User: The target is a phage tail protein.

Target sequence: MSATATILDAYCIRAATGTDASVNEAVGALAGKIPLSSIGTSLQDFVASVPQAVAAIDAARGDPDNLYITTSTEGDLDNAVWPGNGSTGTVGSGQTQPLGMTVPVDFVQNVSLWDYDDVSSDDLLGSIRIEESERGQGPIAKLATSAVEGSVYYVTYRVD

Starting binder: DELMDEMLERARALDEAVEDAEKNNSTGKLYDVLDSLDDMARRPSNFSLEERKELFVFIFAIHMFIDRFLEERRRRQ

Computed backbone of the complex, before any changes:
């Protein structure tokens, strides 16, 4: 009866650990090109600037996150569904982390991303909600963010 | 190309939504733009890995703009 979600990958726009001003500047500069009363060519300039913002994010040199993933809303590396065995994955701004793990979905399934910290409580990077009703729609991407940590990830998954 | 055309379409909708919000003091079209961006993200397999990065950065930049725009309006009230 339950569906299965395959979590395909996570794209990191901004890692929480590396509060990199250059990522903030790149996205802010792109957003600042959104004109309110401009001629049509300025809209084209906004869209044409997107690859430059991607390149700036890829060039960012902030510290990466030590990523692990749970289905629980509480962070505990011992309960991670990815990577598992007490490990983390290193993910920085501009990087796409392949995941390839599966979780069951019975109506709704939480998936939470965490930054591991061996000294203090782990930081929640963001969560997505996977729904059984998304079965058969192919790959889907959802935004996972934390207003507190400033992390920005897009998680891609498929429900079958 | 197709990604450029889709991004431009949403950028035009955003421009109209901002004008409507300022002129008519209405935020409904801004939320319609956000829904359209969410729909755009639901089909990433239509795009290459590099095009997906462009798509996601584009969507996030617009989210950031709309959030700040709405926050500024709230402060003025």
């Amino acid at each position: 009866m339950s569906a299965t979600a395959t979590i395909l990958d996570a794209y990191c726009i901004r890692a929480a650990t590396g509060t990199d001003a250059s990522v903030n500047e790149a996205v802010g500069a792109l957003a600042g090109k959104i004109p309110l009363s401009s001629i049509g060519t300025s809209l084209q300039d906004f869209v044409a600037s997107v690859p430059q913002a991607v390149a700036a994010i890829d060039a960012a040199r902030g510290d990466p996150d030590n990523l692990y993933i749970t289905t629980s809303t509480e962070g505990d590396l011992d309960n991670a569904v990815w990577p598992g065995n007490g490990s983390t994955g290193t993910v920085g701004s501009g990087q796409t982390q392949p995941l390839g793990m599966t979780v069951p979905v019975d109506f709704v399934q939480n998936v939470s991303l965490w930054d591991y910290d061996d000294v203090s409580s782990d930081d929640l990077l963001g969560s997505i909600r996977i729904e059984e009703s998304e079965r058969g729609q192919g790959p889907i991407a959802k935004l996972a963010t934390s207003a507190v940590e400033g992390s920005v990830y897009y998680v891609t998954y498929r429900v079958d | 190309d197709e990604l450029m055309d889709e991004m431009l379409e949403r950028a035009r909708a955003l421009d109209e939504a901002v004008e409507d919000a300022e002129k008519n003091n209405s935020t409904g079209k801004l939320y319609d733009v956000l829904d359209s961006l969410d729909d755009m993200a639901r089909r990433p397999s239509n795009f290459s890995l590099e095009e997906r990065k462009e798509l996601f950065v584009f969507i996030f930049a617009i989210h950031m703009f709309i959030d700040r725009f709405l926050e500024e309006r709230r402060r003025r009230q």

Expert: All structures and effects on binding described here are computed predictions, not laboratory measurements.

User: If we make the swaps R42->V/S45->A/F58->L, does the binder hold onto the target any differently?

Expert: Yes, it is predicted to lose much of its hold. In the starting binder, R42 forms a salt bridge with target E134 and a hydrogen bond with Q137, while S45 rests on target P139 and F58 covers target F46 and V50. Leucine may cover that hydrophobic patch less fully, but the candidate has no reliable placement, and no single swap can be blamed. The start remains the parent sequence, the design on which new swaps are made.

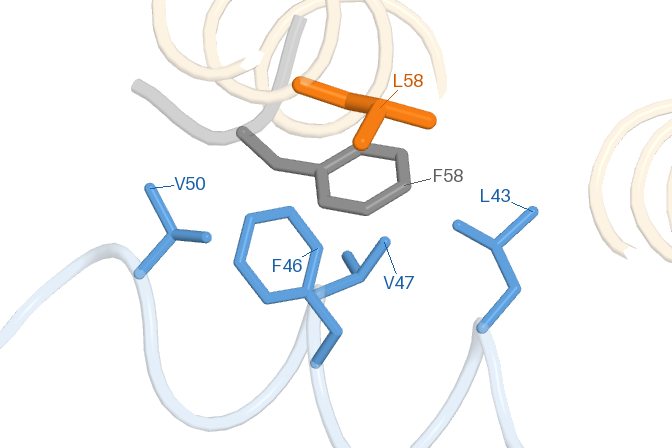
F58->L near target L43, F46, V47 and V50, with the old side chain gray, the new one orange and target residues blue. Each close-up shows one of several predicted models, with close polar atoms joined by dashes; the text goes by what most predictions agree on, which may be fewer bonds.

User: Is R42->N/F56->L/A61->Y worth synthesizing if my goal is tighter binding?

Expert: No, it is expected to bind far worse, with no clear docking position. Binder F56 normally lies against target Y11, A141 and Y154, and the small A61 against target L30 and A31. Removing a ring at the first site and crowding one into the second could both spoil the fit, and asparagine also lacks the charge of binder R42.

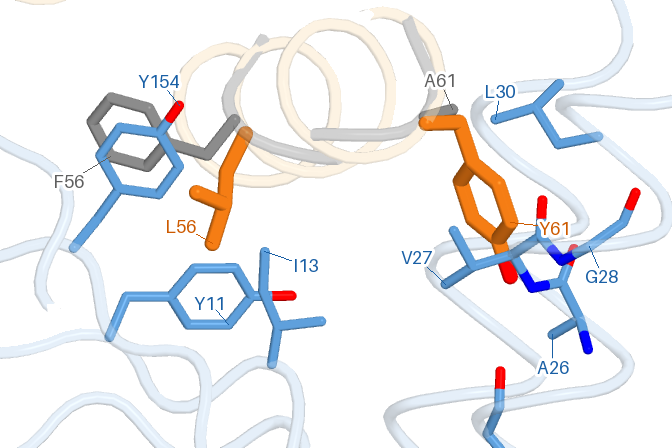
A61->Y and F56->L laid onto the earlier pose, near target Y11, V27, L30 and Y154.

User: What is the expected outcome of E54->M/V57->A/M64->V relative to the parent sequence?

Expert: Binding is predicted to be impaired. Binder M54 keeps glutamate's contacts with target V50, P51 and V54, and binder V64 still meets target V27 while adding A31. The clearest loss is at binder position 57: valine nestles among target I13, V54 and I57, whereas alanine only grazes L30, V54 and I57. An underfilled hydrophobic site is a plausible cause.

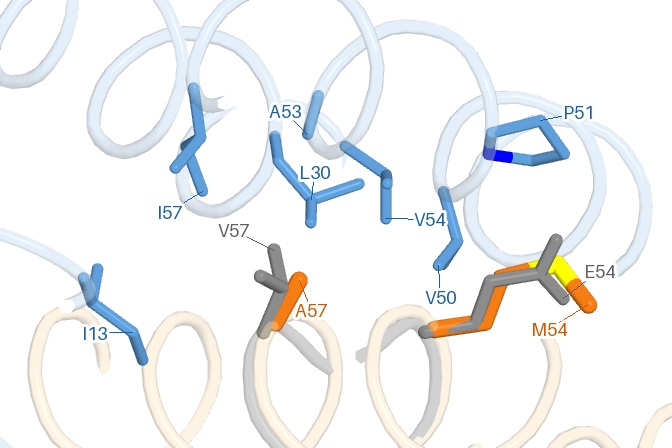
E54->M and V57->A near target I13, V50, P51, V54 and I57.

User: True or false: R42->H/S45->D/F58->S binds less tightly than the parent sequence.

Expert: True, far less tightly in the prediction, which finds no dependable bound arrangement. Serine is a small, polar substitute for the ring covering target F46 and V50. Histidine is unlikely to keep the salt bridge to target E134, and aspartate would put a charge beside target P139. Any of these could contribute.

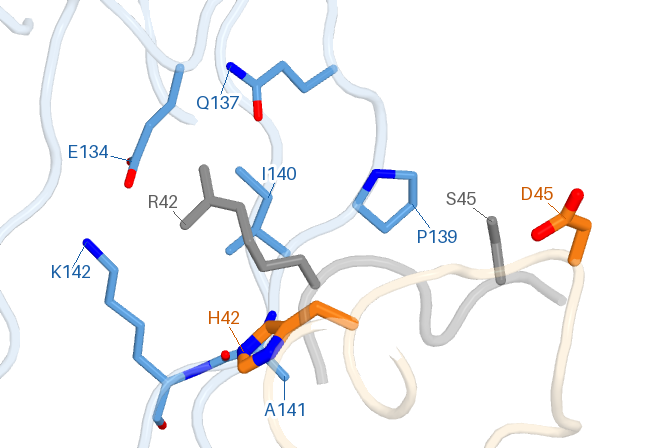
R42->H and S45->D laid onto the earlier pose, near target E134, Q137, P139 and I140.

User: Compared with the parent sequence, does M4->D/D15->F/K53->V have improved binding?

Expert: No, modelled binding declines sharply, and the binder's placement becomes uncertain. In the parent sequence, M4 touches target V47 and D15 touches target L43, while K53 lies along target Y11 and V54 and hydrogen bonds to the backbone of G94. Aspartate may be too polar for its nonpolar neighbor, and valine has neither lysine's reach nor its hydrogen-bonding tip.

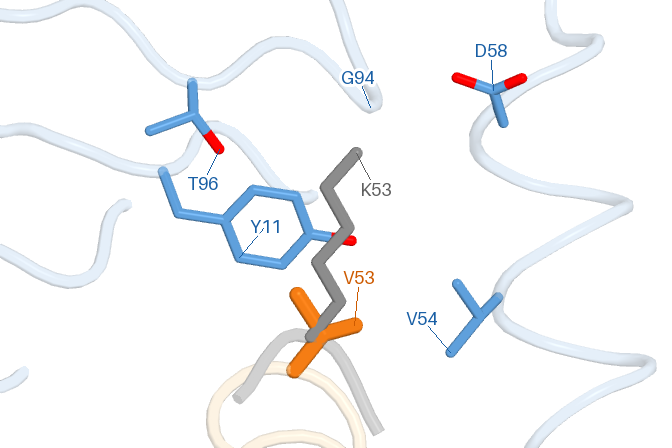
K53->V laid onto the earlier pose, near target Y11, V54, D58 and G94.

User: Is binding lost with E19->K/A61->V/R68->E?

Expert: No, a gain is predicted. Binder V61 meets target L30 and A31 as alanine does, and its extra methyl groups may fill the space better. Binder K19 only brushes target S38, and E68 has no lasting contact, though the charge reversals could still matter. The gain comes even as binder R42 loses its hydrogen bond to target Q137. This candidate becomes the parent sequence.

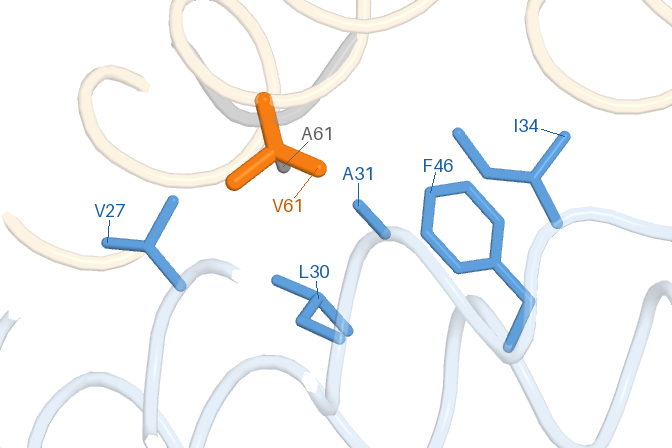
A61->V near target V27, L30, A31, I34 and F46.

User: If we swap in M4->Y/P44->V/S45->G/F60->Y, does the binder hold on any differently?

Expert: Yes, it is predicted to hold on better. Binder V44 keeps proline's contacts with target P139 and I140 and extends to A141. Binder Y60 stays against target I13, V27 and V152 and also reaches L143. Meanwhile, binder Y4 takes over the contact with target V47, and G45 only skims target P139. Broader packing at positions 44 and 60 may explain the gain, although neither is tested alone. All four swaps carry forward.

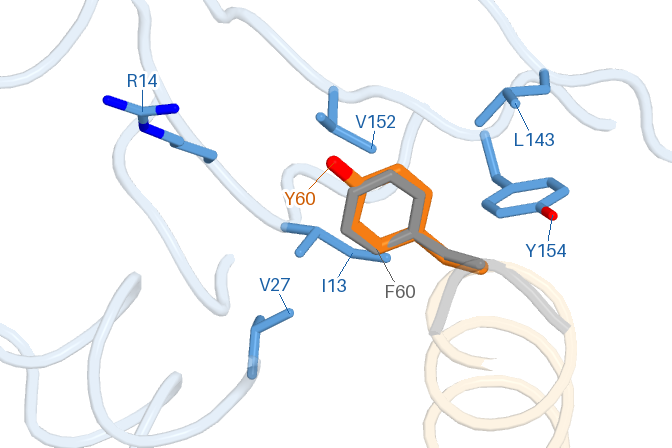
F60->Y near target I13, V27, L143, V152 and Y154.

User: Is A41->G/I59->M/H63->R worth making for tighter binding?

Expert: Yes, likely so, since computed binding improves. Binder G41 gives up side-chain packing on target A141 but retains the hydrogen bond between their backbones. Binder M59 rests on target Y154 as isoleucine does, and R63 lightly touches target L143, where histidine has no stable contact.

Nearby, binder Y60 gains a backbone hydrogen bond to target Y154, and V61 reaches target F46. Binder R42 loses its salt bridge to target E134 but also escapes the like charge of K142, and binder K19 leaves target S37. Tiny glycine and flexible methionine may let the helices settle more snugly. This is the new parent sequence.

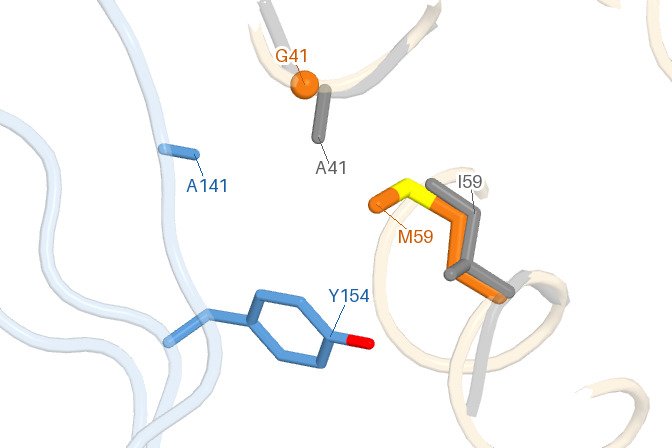
A41->G and I59->M beside target A141 and Y154.

User: Report the expected outcome of M7->V/R52->M/F58->L relative to the parent sequence.

Expert: Binding is expected to be severely impaired, and no convincing complex emerges. Binder M7 normally covers target V47 and V50, next to F58 on target F46 and V50, so shrinking both could leave that patch poorly covered. Binder R52 has only a glancing contact with target T156 to lose. Replacing F58 again accompanies a large drop, though always alongside other swaps.

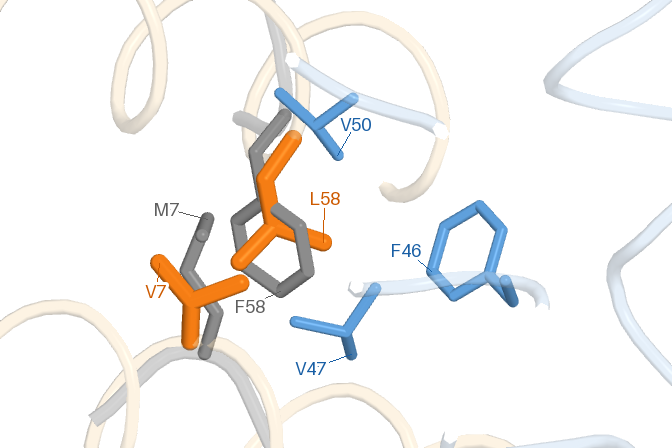
F58->L and M7->V laid onto the earlier pose, near target F46, V47 and V50.

User: True or false: Y4->F/D15->Y/F56->R binds less tightly than the parent sequence.

Expert: True, predicted binding is far weaker, with no trustworthy placement. F56->R would put a charge where a ring sits among target Y11, A141 and Y154, making it a reasonable suspect. D15->Y could also crowd the area around target L43, while Y4->F merely removes a hydroxyl from the residue touching target V47.

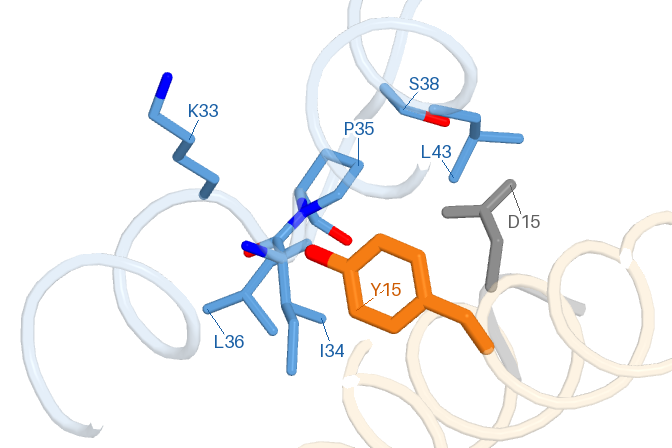
D15->Y laid onto the earlier pose, near target I34, P35, L36 and L43.

User: Does L8->V/V57->Q/I62->H/F65->Y improve on the parent sequence?

Expert: No, computed binding falls steeply, and the new contacts cannot be established. Every replaced residue makes nonpolar contacts: binder L8 with target L43, Q44 and V47; V57 with target I13, V54 and I57; I62 with target F46; and F65 with target I34 and L36. Shortening the first and adding polar groups to the others probably suits this oily surface poorly.

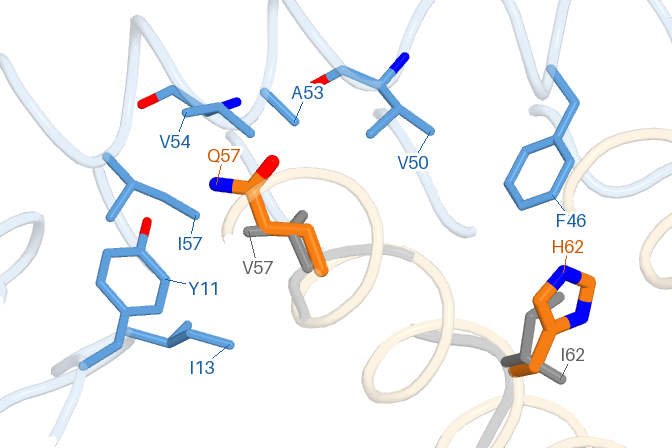
V57->Q and I62->H laid onto the earlier pose, near target I13, F46, V54 and I57.

User: Is binding lost with N25->G/E54->I/M64->E/R73->F?

Expert: No, it is predicted to be preserved at about the same level. Binder I54 touches target V50, P51 and V54 just as glutamate does, and positions 25 and 73 stay off the interface. Binder E64 drops methionine's contact with target V27, suggesting that contact is dispensable here. Binder V57 gains target V50 as M7 loses it, L14 leaves target I34, and Y60 loses its hydrogen bond to target Y154. The contacts do not explain why these losses cost so little. The parent sequence stays.

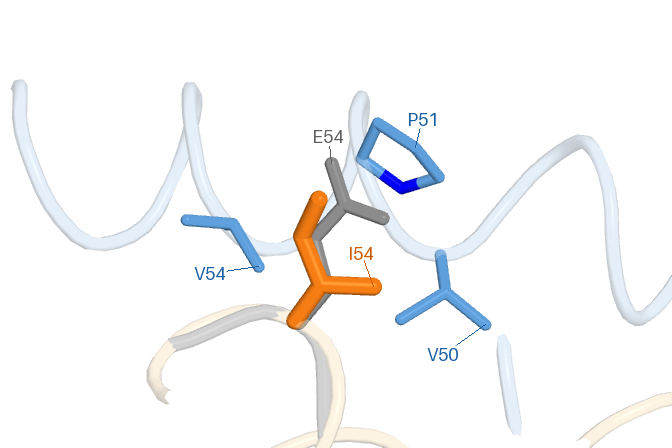
E54->I beside target V50, P51 and V54.

User: With R12->L/Y60->M/R63->L swapped in, does the binder's hold change?

Expert: Yes, its modelled hold is far weaker. Binder Y60 spans target I13, V27 and V152 and hydrogen bonds to Y154, whereas methionine retains only I13. The new leucines lose the arginines' contacts with target L43 and L143. The whole binder shifts, and its L8 parts from target Q44. The ring at position 60 may help fix the orientation, though its effect is not isolated.

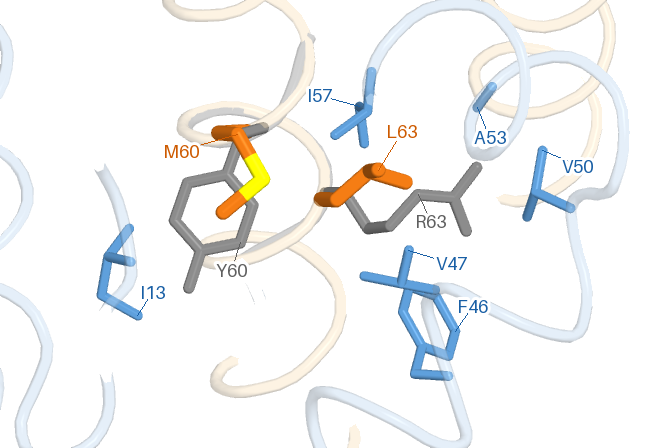
Y60->M and R63->L, with the old binder laid onto the new pose, near target I13, F46, V50 and I57.

User: Is R12->E/E54->I/R73->F worth synthesizing for a tighter binder?

Expert: Probably not, as predicted binding looks unchanged. Binder E12 still leans on target L43, so that contact seems not to depend on a positive charge. Binder I54 keeps target V50 and P51 but loses V54, and binder F73 makes no persistent contact. Target V50 again trades binder M7 for V57. These swaps are not kept.

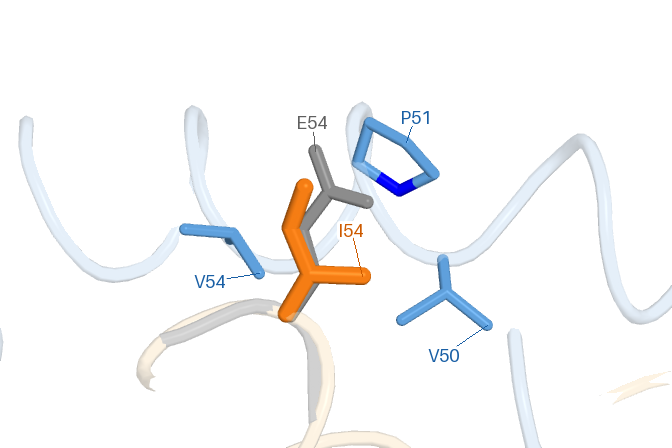
E54->I near target V50, P51 and V54.

User: What outcome is expected for L8->S/G45->L/K53->T/V61->Q against the parent sequence?

Expert: Weaker binding is expected. Binder S8 loses target L43 and Q44 and scarcely reaches V47, while its helix neighbors A11, R12 and L14 lose target F46, L43 and I34, respectively. Binder T53 keeps target Y11 but not V54. Binder Q61 still touches target F46 but exchanges L30 and A31 for V27 and a hydrogen bond to the backbone of A26.

There are gains too: binder L45 sits more fully on target P139, R42 recovers its salt bridge to target E134, and V57 and Y60 reach target Y11 and L143, respectively. These apparently do not offset the lost packing.

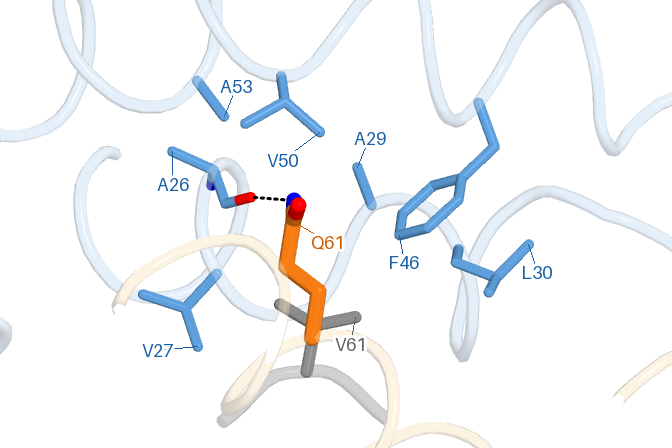
V61->Q near target A26, V27, L30 and F46.

User: True or false: D5->E/N25->G/E54->I binds less tightly than the parent sequence.

Expert: False, computed binding is roughly equal. Binder positions 5 and 25 have no regular target contact before or after, and I54 lies on target V50 and P51. Binder V57 again replaces M7 against target V50, while Y60 loses its hydrogen bond to target Y154 and V61 leaves target F46. A more hydrophobic position 54 seems to offer no net benefit, and the parent sequence stands.

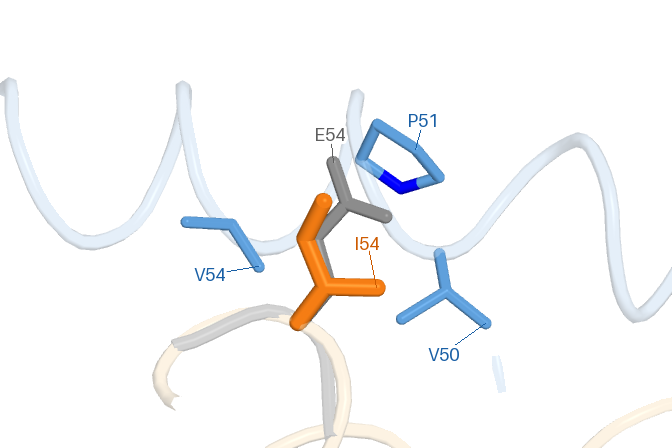
E54->I alongside target V50, P51 and V54.

User: Which design is best overall, and what does this target want from a binder?

Expert: The best carries M4->Y/E19->K/A41->G/P44->V/S45->G/I59->M/F60->Y/A61->V/H63->R/R68->E. It is predicted to bind far better than the start, with a confidently modelled interface.

Final sequence: DELYDEMLERARALDEAVKDAEKNNSTGKLYDVLDSLDDMGRRVGNFSLEERKELFVFMYVIRMFIDEFLEERRRRQ

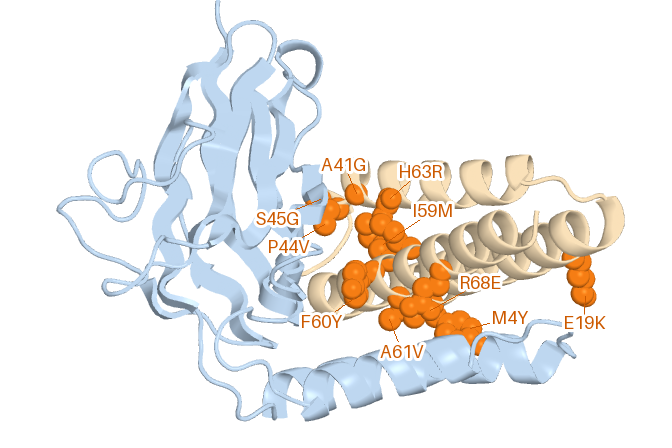
The whole final complex, with the target pale blue, the binder pale orange and side chains that differ from the start as orange spheres.

The predictions favor a broad hydrophobic face on the binder's third helix. They favor rings at position 56 against target Y11 and Y154, at 58 against target F46 and V50, and at 60 against target I13, V27 and V152. Valine suits binder positions 57 and 61, with M59, I62 and F65 extending the nonpolar surface. On the first helix, binder Y4, M7 and L8 cover target V47. On the second, binder G41 bonds to the backbone of target A141, and V44 lies along target P139 to A141.

Binder positions 12, 54 and 64 appear more tolerant, and the R42 salt bridge seems optional. Because the swaps come in groups, these preferences are inferences. Taken together, the predictions favor keeping the central rings, avoiding a bulky ring at binder position 61, and avoiding shorter or more polar replacements for binder L8, V57, V61 and I62.